The surface that the binder covers on the glycerol-3-phosphate responsive antiterminator, an mRNA-binding protein from Thermotogota, is assembled from loops, strands and helices. A tryptophan lies at one side, a stretch of phenylalanine, leucine and proline follows, and further nonpolar side chains adjoin a group of acidic ones.

The target sequence is: MLKGIIAALWNRKERPESVVPETVFFLNGGLFEIQERIDRFKAAGKKVFVDIDFVSGLSGDEDSVLYLKKSGVDGIITAKLRIFKQAVNAGMHQSLLRFFVLDSRAVEKGIQTIVSNGVRNIEILPGIVAAKVAPKIRVHAPETTIVAAGLIDSVEEIEMLKNHVDGVSTSSTALWTYRW

The starting design, a minibinder of 75 residues, is: MSDDDDLTEEELEALKAEARSISEDPLEGMEFVGRLLDAKYEFMVANGFPEDKLRRTRRKMRAAERQIEELRRRQ

The two are predicted to dock like this:
């Protein structure tokens, strides 16, 4: 179960020993280094999730899903419902469906998608908006894990979120030591 | 005022990484990041966030605007 602070990694040069959180999200990567990177973080005891939409050399299709399944990731992250369903069907049950919440209509449609498809894990962007949206989601889908992500760069944001969401993904290294 | 100054190199690259995680088209991605920043800022104002946090968000909003203008000029 995803809980607490998650390290969102974009630099591609991060070493596992310098990453405090137990769970990492790879926000990018390339086909030729991704396996070695996954192996290195897994060997360090990290849970590894990969943003499948943005791995250079992968087209983000069903073959990409199967490739990452075989690579040993704990799950994928995607904004695409069809790809999310393929990941879950392939056995990556902790995979996250990403929602961009720009207005109230996005919230309503998001809840509908979660309920209709039995979505168990979601990522909400921009992260701070999850403080408003998560209570609404819990009414309809109380078992869905909610991770707030995107543009979270202060302790005050985490303090507001921690009573509403299960986890917070942040690329701000100063926040990685926050005690949930 | 100093809150209108540039983001650090690391901060700017993180912002660009957010844009790349949204779209392969740099302009589309950065325009969407701008919209996410607007939604974040609106939420922060509505919930009484302190001025130093609002200012920090405005710096990112201005950086995104500059990136959008530069990207449009190149297209």
């Amino acid at each position: 179960m995803l809980k607490g602070i998650i390290a969102a990694l974009w630099n591609r040069k991060e070493r596992p020993e310098s990453v405090v959180p137990e769970t990492v999200f790879f926000l990018n990567g390339g086909l030729f280094e991704i396996q070695e990177r996954i192996d290195r973080f897994k060997a360090a005891g990290k849970k590894v999730f990969v943003d499948i939409d943005f791995v250079s050399g992968l087209s983000g299709d069903e073959d990409s899903v199967l490739y990452l399944k075989k690579s040993g990731v704990d799950g994928i992250i995607t904004a695409k419902l069809r790809i999310f369903k393929q990941a879950v069907n392939a056995g990556m049950h902790q995979s996250l469906l990403r929602f961009f919440v720009l207005d109230s209509r996005a919230v309503e449609k998001g809840i509908q998608t979660i309920v209709s498809n039995g979505v168990r894990n979601i990522e909400i962007l921009p992260g701070i908006v999850a403080a408003k949206v998560a209570p609404k989601i819990r009414v309809h889908a109380p078992e869905t894990t909610i991770v707030a992500a995107g543009l979270i760069d202060s302790v005050e944001e985490i303090e507001m979120l921690k009573n509403h969401v299960d986890g917070v993904s942040t690329s701000s290294t100063a926040l990685w030591t926050y005690r949930w | 005022m100093s809150d209108d100054d540039d983001l650090t190199e690391e901060e700017l690259e993180a912002l660009k990484a957010e844009a790349r995680s949204i779209s392969e088209d740099p302009l589309e991605g950065m325009e969407f990041v701008g919209r996410l920043l607007d939604a974040k800022y609106e939420f922060m104002v509505a919930n009484g966030f302190p001025e130093d946090k609002l200012r920090r968000t405005r710096r990112k909003m201005r950086a995104a605007e500059r990136q959008i203008e530069e990207l449009r000029r190149r297209q």

Helix 1 of the binder runs past target Trp10, helix 2 lies across the nonpolar stretch that includes target Phe100, Leu102, Pro126 and Leu151, and helix 3 brings basic side chains to target Asp153. All structures and effects on binding described here are computed, not measured. Each round alters the parent sequence, the best design up to that point, and is judged against it.

Round 1 makes the substitution R20E, and the variant is predicted to bind about as effectively as the parent sequence. Binder Arg20, on helix 1, only grazes target Phe54, and glutamate does the same. Elsewhere, binder Lys40 loses its packing against target Pro126. Tolerance of a full charge reversal suggests that position 20 contributes little. The parent sequence is retained.

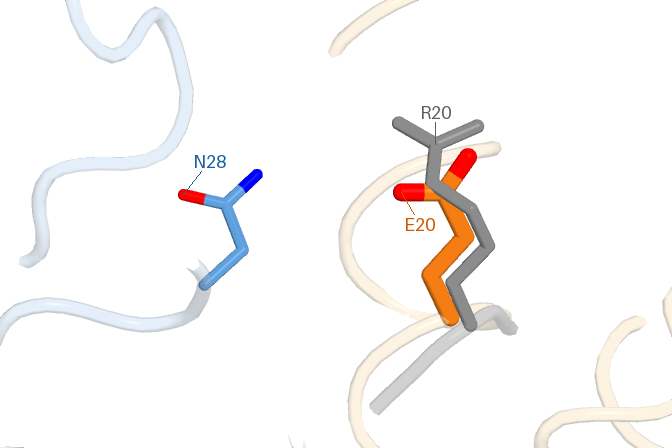
R20E is shown near target Asn28, with the old side chain in gray, the new one in orange and target residues in blue. Here and below, any dashes link polar atoms that lie close in one sampled model; the text goes by what most predictions agree on, which may be fewer bonds.

With F43N/F49M in round 2, the modelled hold of the binder on the target loosens. Binder Phe43, on helix 2, rests against target Ile128, Val129 and Met160, whereas asparagine no longer reaches Met160. Binder Phe49, in the following loop, lies against target Ile128, Glu156 and Met160, whereas methionine merely skims that area. The rings probably cover this largely nonpolar patch better than a small amide and a flexible chain can, although the loss cannot be divided between the substitutions. Neither is kept.

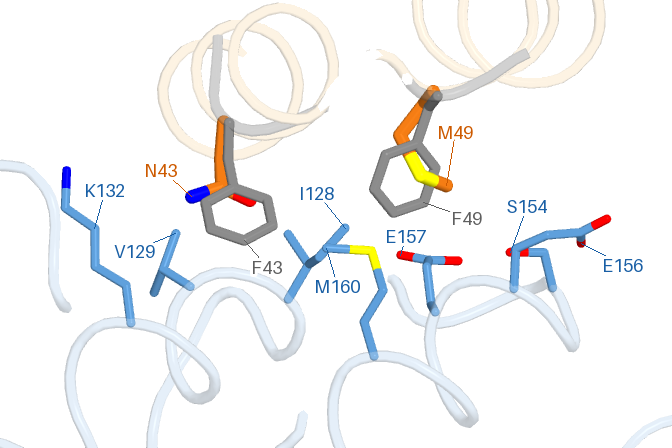
F43N/F49M is shown with target Ile128, Val129, Glu156, Met160 and their neighbours.

Once A17L/L37R is introduced in round 3, the binder is expected to bind far more loosely. On helix 1, Leu17 meets target Trp10 as alanine did, and on helix 2, Arg37 meets target Leu151 as leucine did. Binder Arg56 loses its hydrogen bond to the backbone of target Asp153, but the contacts hardly explain so large a decline. A charge pressed against a nonpolar side chain is a plausible cause, as is crowding at position 17. The pair is discarded.

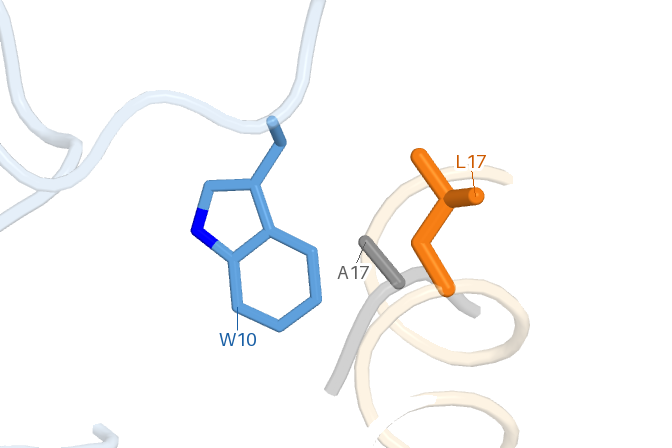
A17L is shown beside target Trp10.

In the event of A14D/F32I, tried in round 4, predicted affinity stays about where it was. Binder Ala14, on helix 1, touches target Trp10, but aspartate finds no lasting partner, and neighbouring Glu13 also lets go of the tryptophan. On helix 2, Ile32 keeps the phenylalanine's contact with target Phe100 but not with Leu102. The hydrogen bond from binder Arg56 disappears again. These contacts appear dispensable in this setting, but with no gain the parent sequence stands.

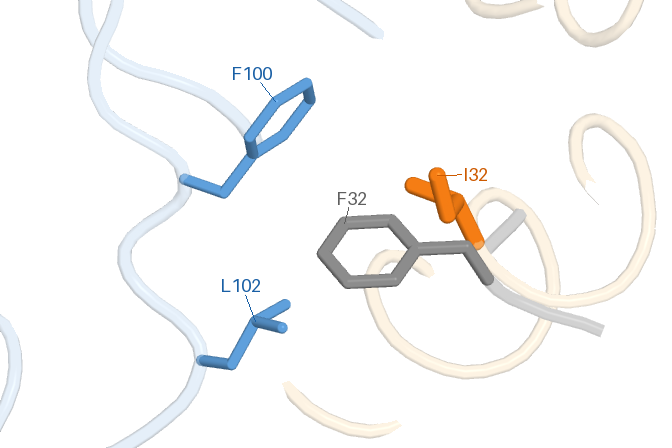
F32I is shown with target Phe100 and Leu102.

As a variant of the parent sequence, P50S/K60L in round 5 is computed to be a roughly equal binder. Pro50, in a binder loop, only brushes target Glu156, and serine makes no persistent contact. On helix 3, replacing Lys60 with leucine removes a salt bridge to target Asp153. That bridge may matter little because binder Lys40 and Arg56 pair with the same aspartate. Neither substitution is carried forward.

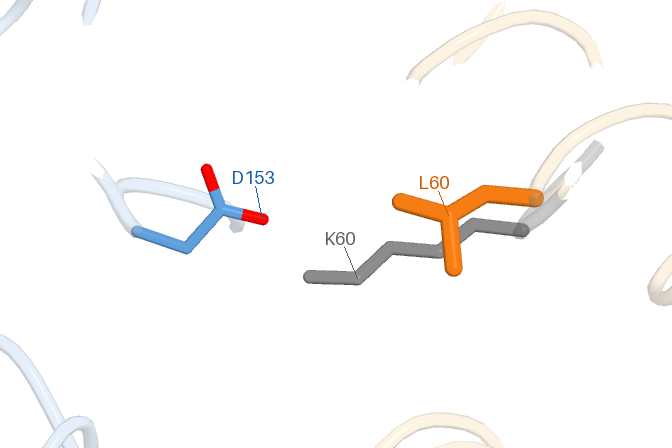
K60L is shown beside target Asp153.

With I22Y/F32M in round 6, the predicted hold on the target tightens. Binder Ile22, on helix 1, lies against target Phe100, and the longer tyrosine reaches Leu125 as well. On helix 2, Met32 preserves the phenylalanine's contacts with target Phe100 and Leu102. Binder Glu18 also gains a hydrogen bond to the backbone of target Leu151. Fuller coverage of the nonpolar strand surface is a reasonable explanation, though neither substitution is tested alone. Both enter the parent sequence.

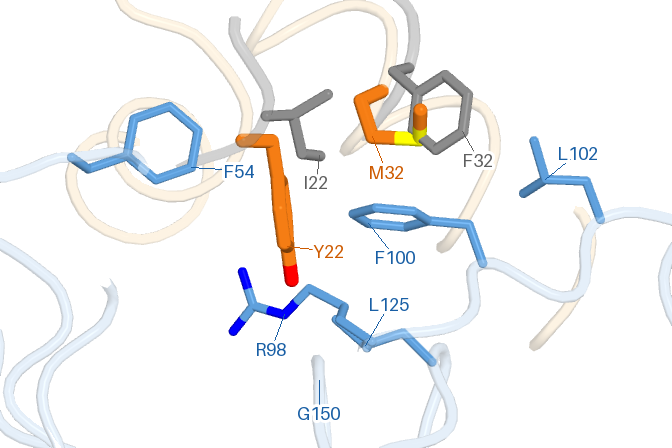
I22Y/F32M is shown among target residues including Arg98, Phe100, Leu102 and Leu125.

Once E24F is made in round 7, the binder is predicted to bind more tightly. Glu24, in the loop after binder helix 1, makes only glancing contact with target Asp53 and Phe54. Phenylalanine settles against target Phe54 and Ser56. This substitution does two things at once, adding nonpolar packing and removing a negative charge from the vicinity of an aspartate, and either could underlie the gain. Phe24 joins the parent sequence.

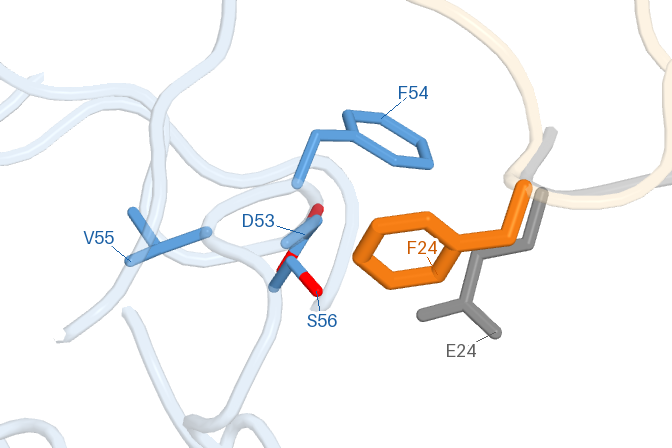
E24F is shown with target Asp53, Phe54, Val55 and Ser56.

Round 8 brings L15I/F24E, and affinity for the target is expected to decrease. Position 15, on binder helix 1, has no stable contact with the target as either leucine or isoleucine. Restoring glutamate at position 24 gives up the packing against target Phe54 and Ser56 and returns a carboxylate to the neighbourhood of Asp53. Because this mirrors the previous round, the reversion is the likely cause. The parent sequence keeps Leu15 and Phe24.

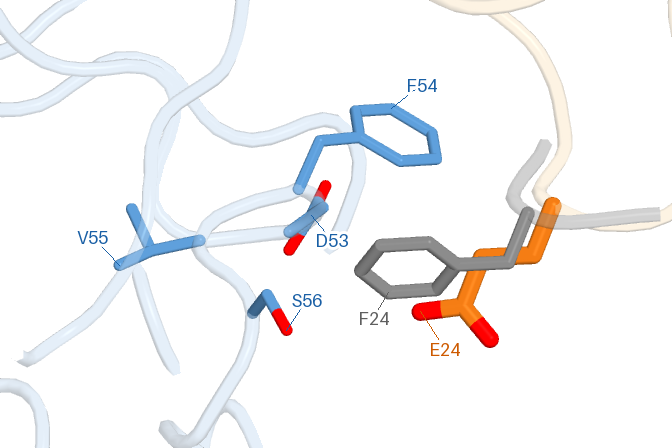
F24E is shown against the target segment from Asp53 to Ser56.

The A17G/A39L variant of round 9 is modelled as a stronger binder than the parent sequence. Glycine at position 17 of helix 1 withdraws to a faint contact with target Trp10 and Asn28, while binder Ala14 gains packing against the tryptophan. On helix 2, Ala39 touches only target Pro126, but leucine spans Pro126 and Leu102.

The surrounding contacts shift as well. Binder Arg35 and Leu36 release target Leu102, Leu36 exchanges target Leu125 for Leu151, and binder Phe24 comes to rest against target Asp53. Leu39 may fill space that alanine leaves open, and glycine may let helix 1 settle differently, but their effects cannot be separated. Both are carried forward.

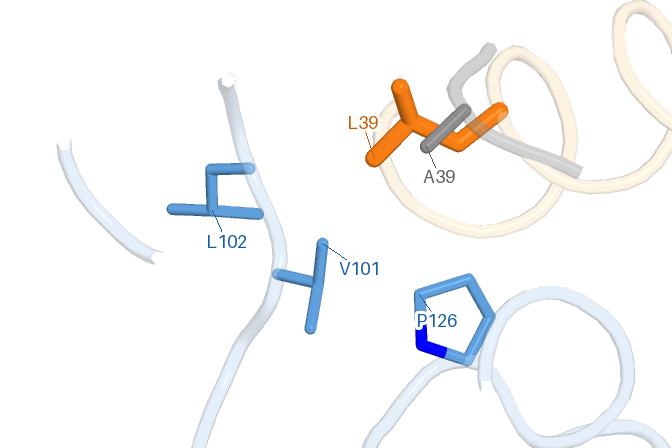
A39L is shown with target Val101, Leu102 and Pro126.

With L37F/K40Y in round 10, the computed hold on the target loosens greatly. Both positions are on binder helix 2, where Phe37 meets target Leu151 as leucine did. Lys40 lies along target Ile128, donates a hydrogen bond to the Leu151 backbone, and forms salt bridges with Asp153 and Glu157. Tyrosine retains the packing and the backbone bond, and even hydrogen bonds to Glu157, but being neutral it cannot form salt bridges.

Binder Lys53 switches from target Glu156 to Asp153 and Glu157, while binder Tyr22 and Leu36 lose contact with target Arg98 and Leu151, respectively. A well-placed positive charge seems hard to replace here, although the bulk of two new rings may also be responsible. The parent sequence is unchanged.

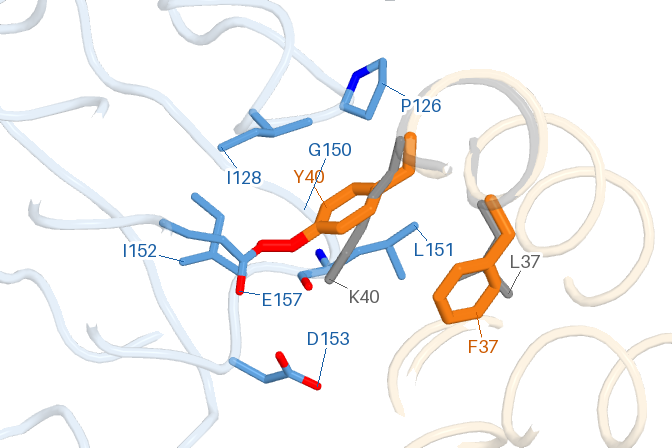
L37F/K40Y is shown among target residues including Ile128, Leu151, Asp153 and Glu157.

Once F24E/K60F is introduced in round 11, the binder is predicted to attach more loosely. Binder Phe24 now lies along target Asp53, Phe54, Val55 and Ser56, a segment that glutamate scarcely engages. On helix 3, Phe60 gives up the lysine's salt bridge to target Asp153. Binder Tyr22 also loses its packing with target Arg98, binder Lys53 its salt bridge and binder Arg56 its backbone hydrogen bond. Since losing Lys60 is tolerated in round 5, Glu24 is the more probable liability. Neither substitution is retained.

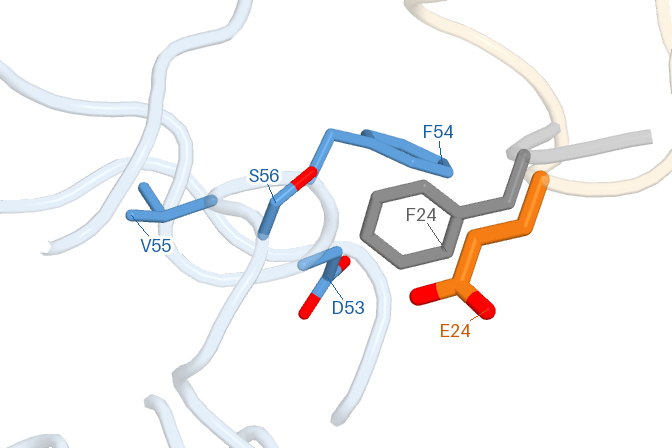
F24E is shown beside target Asp53, Phe54, Val55 and Ser56.

In the event of G17S/F24E, the pair in round 12, modelled affinity falls. Serine on helix 1 restores packing against target Trp10, and Glu24 this time rests on target Phe54, though not on the rest of that segment. Binder Leu36 moves from target Leu151 to Leu125, and binder Tyr22 leaves target Arg98. Glu24 has now fared poorly with three different partners, which points to the glutamate itself. The parent sequence keeps Gly17 and Phe24.

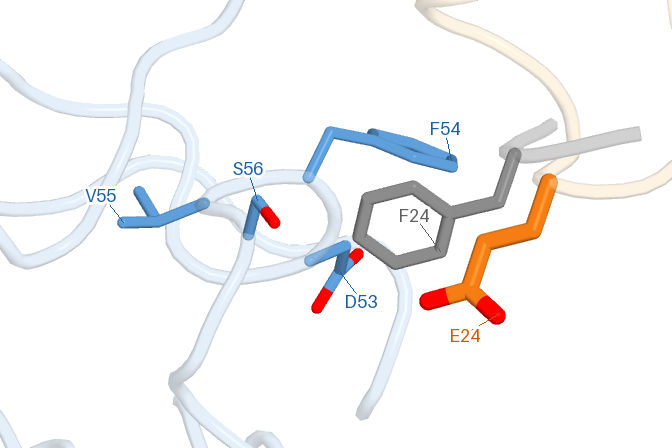
F24E is shown with target Phe54 and the nearby Asp53, Val55 and Ser56.

As a variant of the parent sequence, L36R in round 13 is predicted to be a much weaker binder. Leu36, on binder helix 2, sits among target Phe100, Pro126 and Leu151. Arginine still reaches Phe100 and Pro126 but not Leu151, and binder Tyr22 and Met32 lose contact with target Arg98 and Leu102, respectively. Here a single substitution accounts for the result. The likely reason is that a charged group must shed water to enter this nonpolar site and gains no salt bridge in return. Leu36 stays.

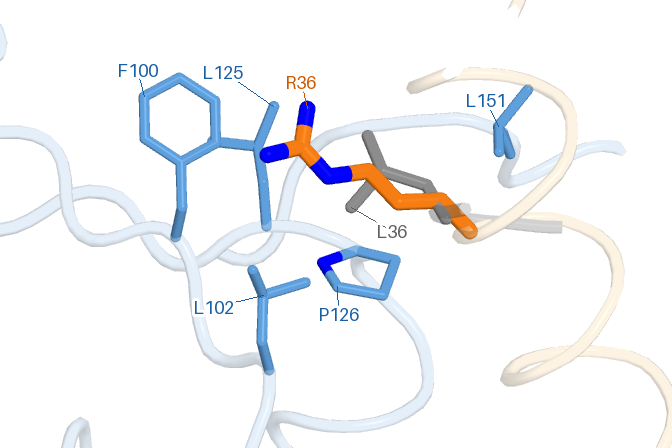
L36R is shown with target Phe100, Leu102, Leu125, Pro126 and Leu151.

With E18V/R56H in round 14, the expected hold on the target is essentially unchanged. Glu18, on binder helix 1, lies against target Leu151 and hydrogen bonds to its backbone. Arg56, on binder helix 3, engages target Asp153 through packing, a salt bridge and a backbone hydrogen bond. Valine and histidine keep only marginal contact, while binder Leu36 regains target Leu125. Such polar interactions may yield little net benefit because water competes for the same groups. The variant is set aside.

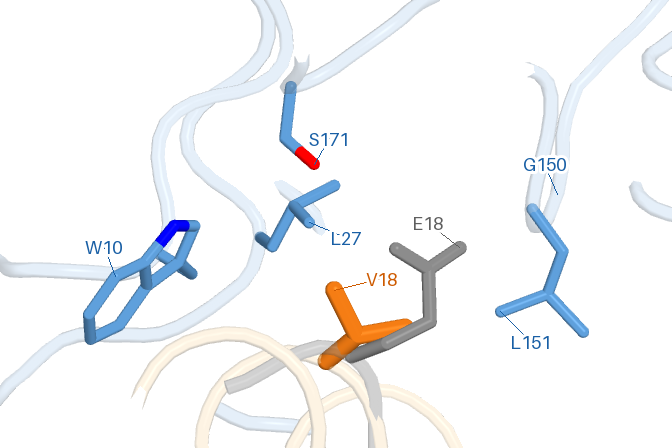
E18V is shown with target Trp10, Leu27, Gly150, Leu151 and Ser171.

Once R56N is made in round 15, the binder is computed to bind much as before. The short, neutral asparagine on helix 3 hardly reaches target Asp153, and binder Glu18 loses its hydrogen bond to target Leu151. This single substitution supports the inference that Arg56, however well connected it looks, is dispensable while other basic residues remain nearby. The parent sequence stands.

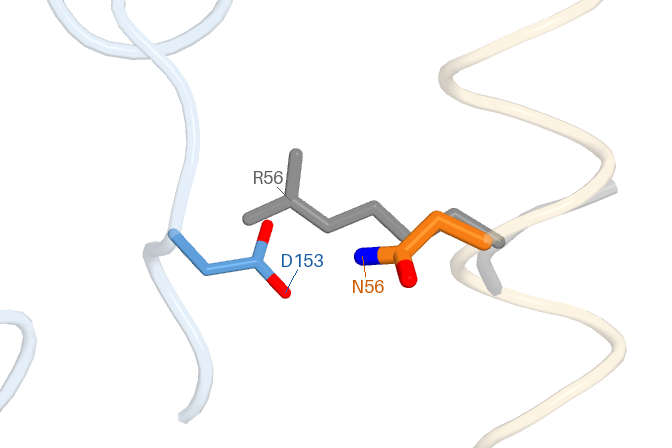
R56N is shown beside target Asp153.

Round 16 makes F24T, and predicted affinity stays roughly level. Threonine in the binder loop touches only target Phe54, where phenylalanine covers Asp53 through Ser56. Binder Tyr22 and Arg56 also lose packing against target Arg98 and Asp153, respectively. The result refines the reading of round 7: if a small neutral residue serves about as well as a ring, that gain probably owes more to removing glutamate than to aromatic packing. Phe24 remains in the parent sequence.

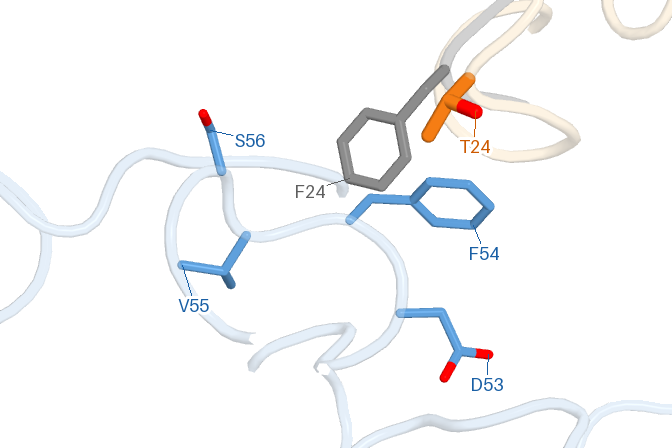
F24T is shown with target Asp53, Phe54, Val55 and Ser56.

The R20M variant of round 17 is predicted to be about as effective a binder as the parent sequence. Arg20, on binder helix 1, lightly brushes target Trp10, Leu27, Asn28 and Phe54, and methionine brushes only the last two. As in round 1, the position appears too peripheral for its charge to matter. The substitution is not kept.

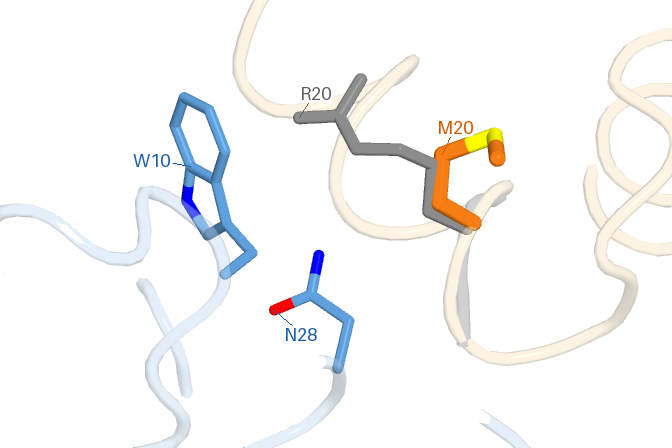
R20M is shown with target Trp10 and Asn28.

The best design overall is the parent sequence established in round 9. It carries A17G/I22Y/E24F/F32M/A39L, is predicted to bind far better than the starting design, and has a confidently modelled interface.

Its sequence is: MSDDDDLTEEELEALKGEARSYSFDPLEGMEMVGRLLDLKYEFMVANGFPEDKLRRTRRKMRAAERQIEELRRRQ

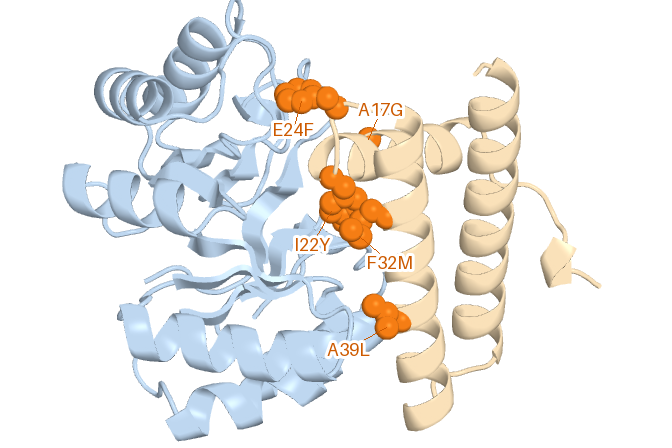
The whole final complex is shown with the target in pale blue, the binder in pale orange and the side chains that differ from the start as orange spheres.

The predictions favor a binder whose helix 2 presents a nonpolar face to target Phe100, Leu102, Pro126 and Leu151. In the best design this face consists of Met32, Leu36, Leu37 and Leu39, with Tyr22 extending it from helix 1. The evidence is most direct for Leu36, since Tyr22 is favored only jointly with Met32, and Leu39 jointly with Gly17. Alongside this face, the models favor binder Lys40 against target Asp153 and Glu157, and the aromatic pair of binder Phe43 and Phe49 over target Ile128 and Met160. Binder position 24 is best served by an uncharged side chain, with phenylalanine and threonine performing similarly.

The predictions disfavor arginine at binder position 36 and glutamate at position 24, as well as the paired changes that remove the rings at 43 and 49, put rings at 37 and 40, or combine Leu17 with Arg37. Binder positions 14, 18, 20, 50, 56 and 60 tolerate the substitutions tried. What this target appears to want is close coverage of its nonpolar surface, with positive charge placed where its acidic side chains can answer it.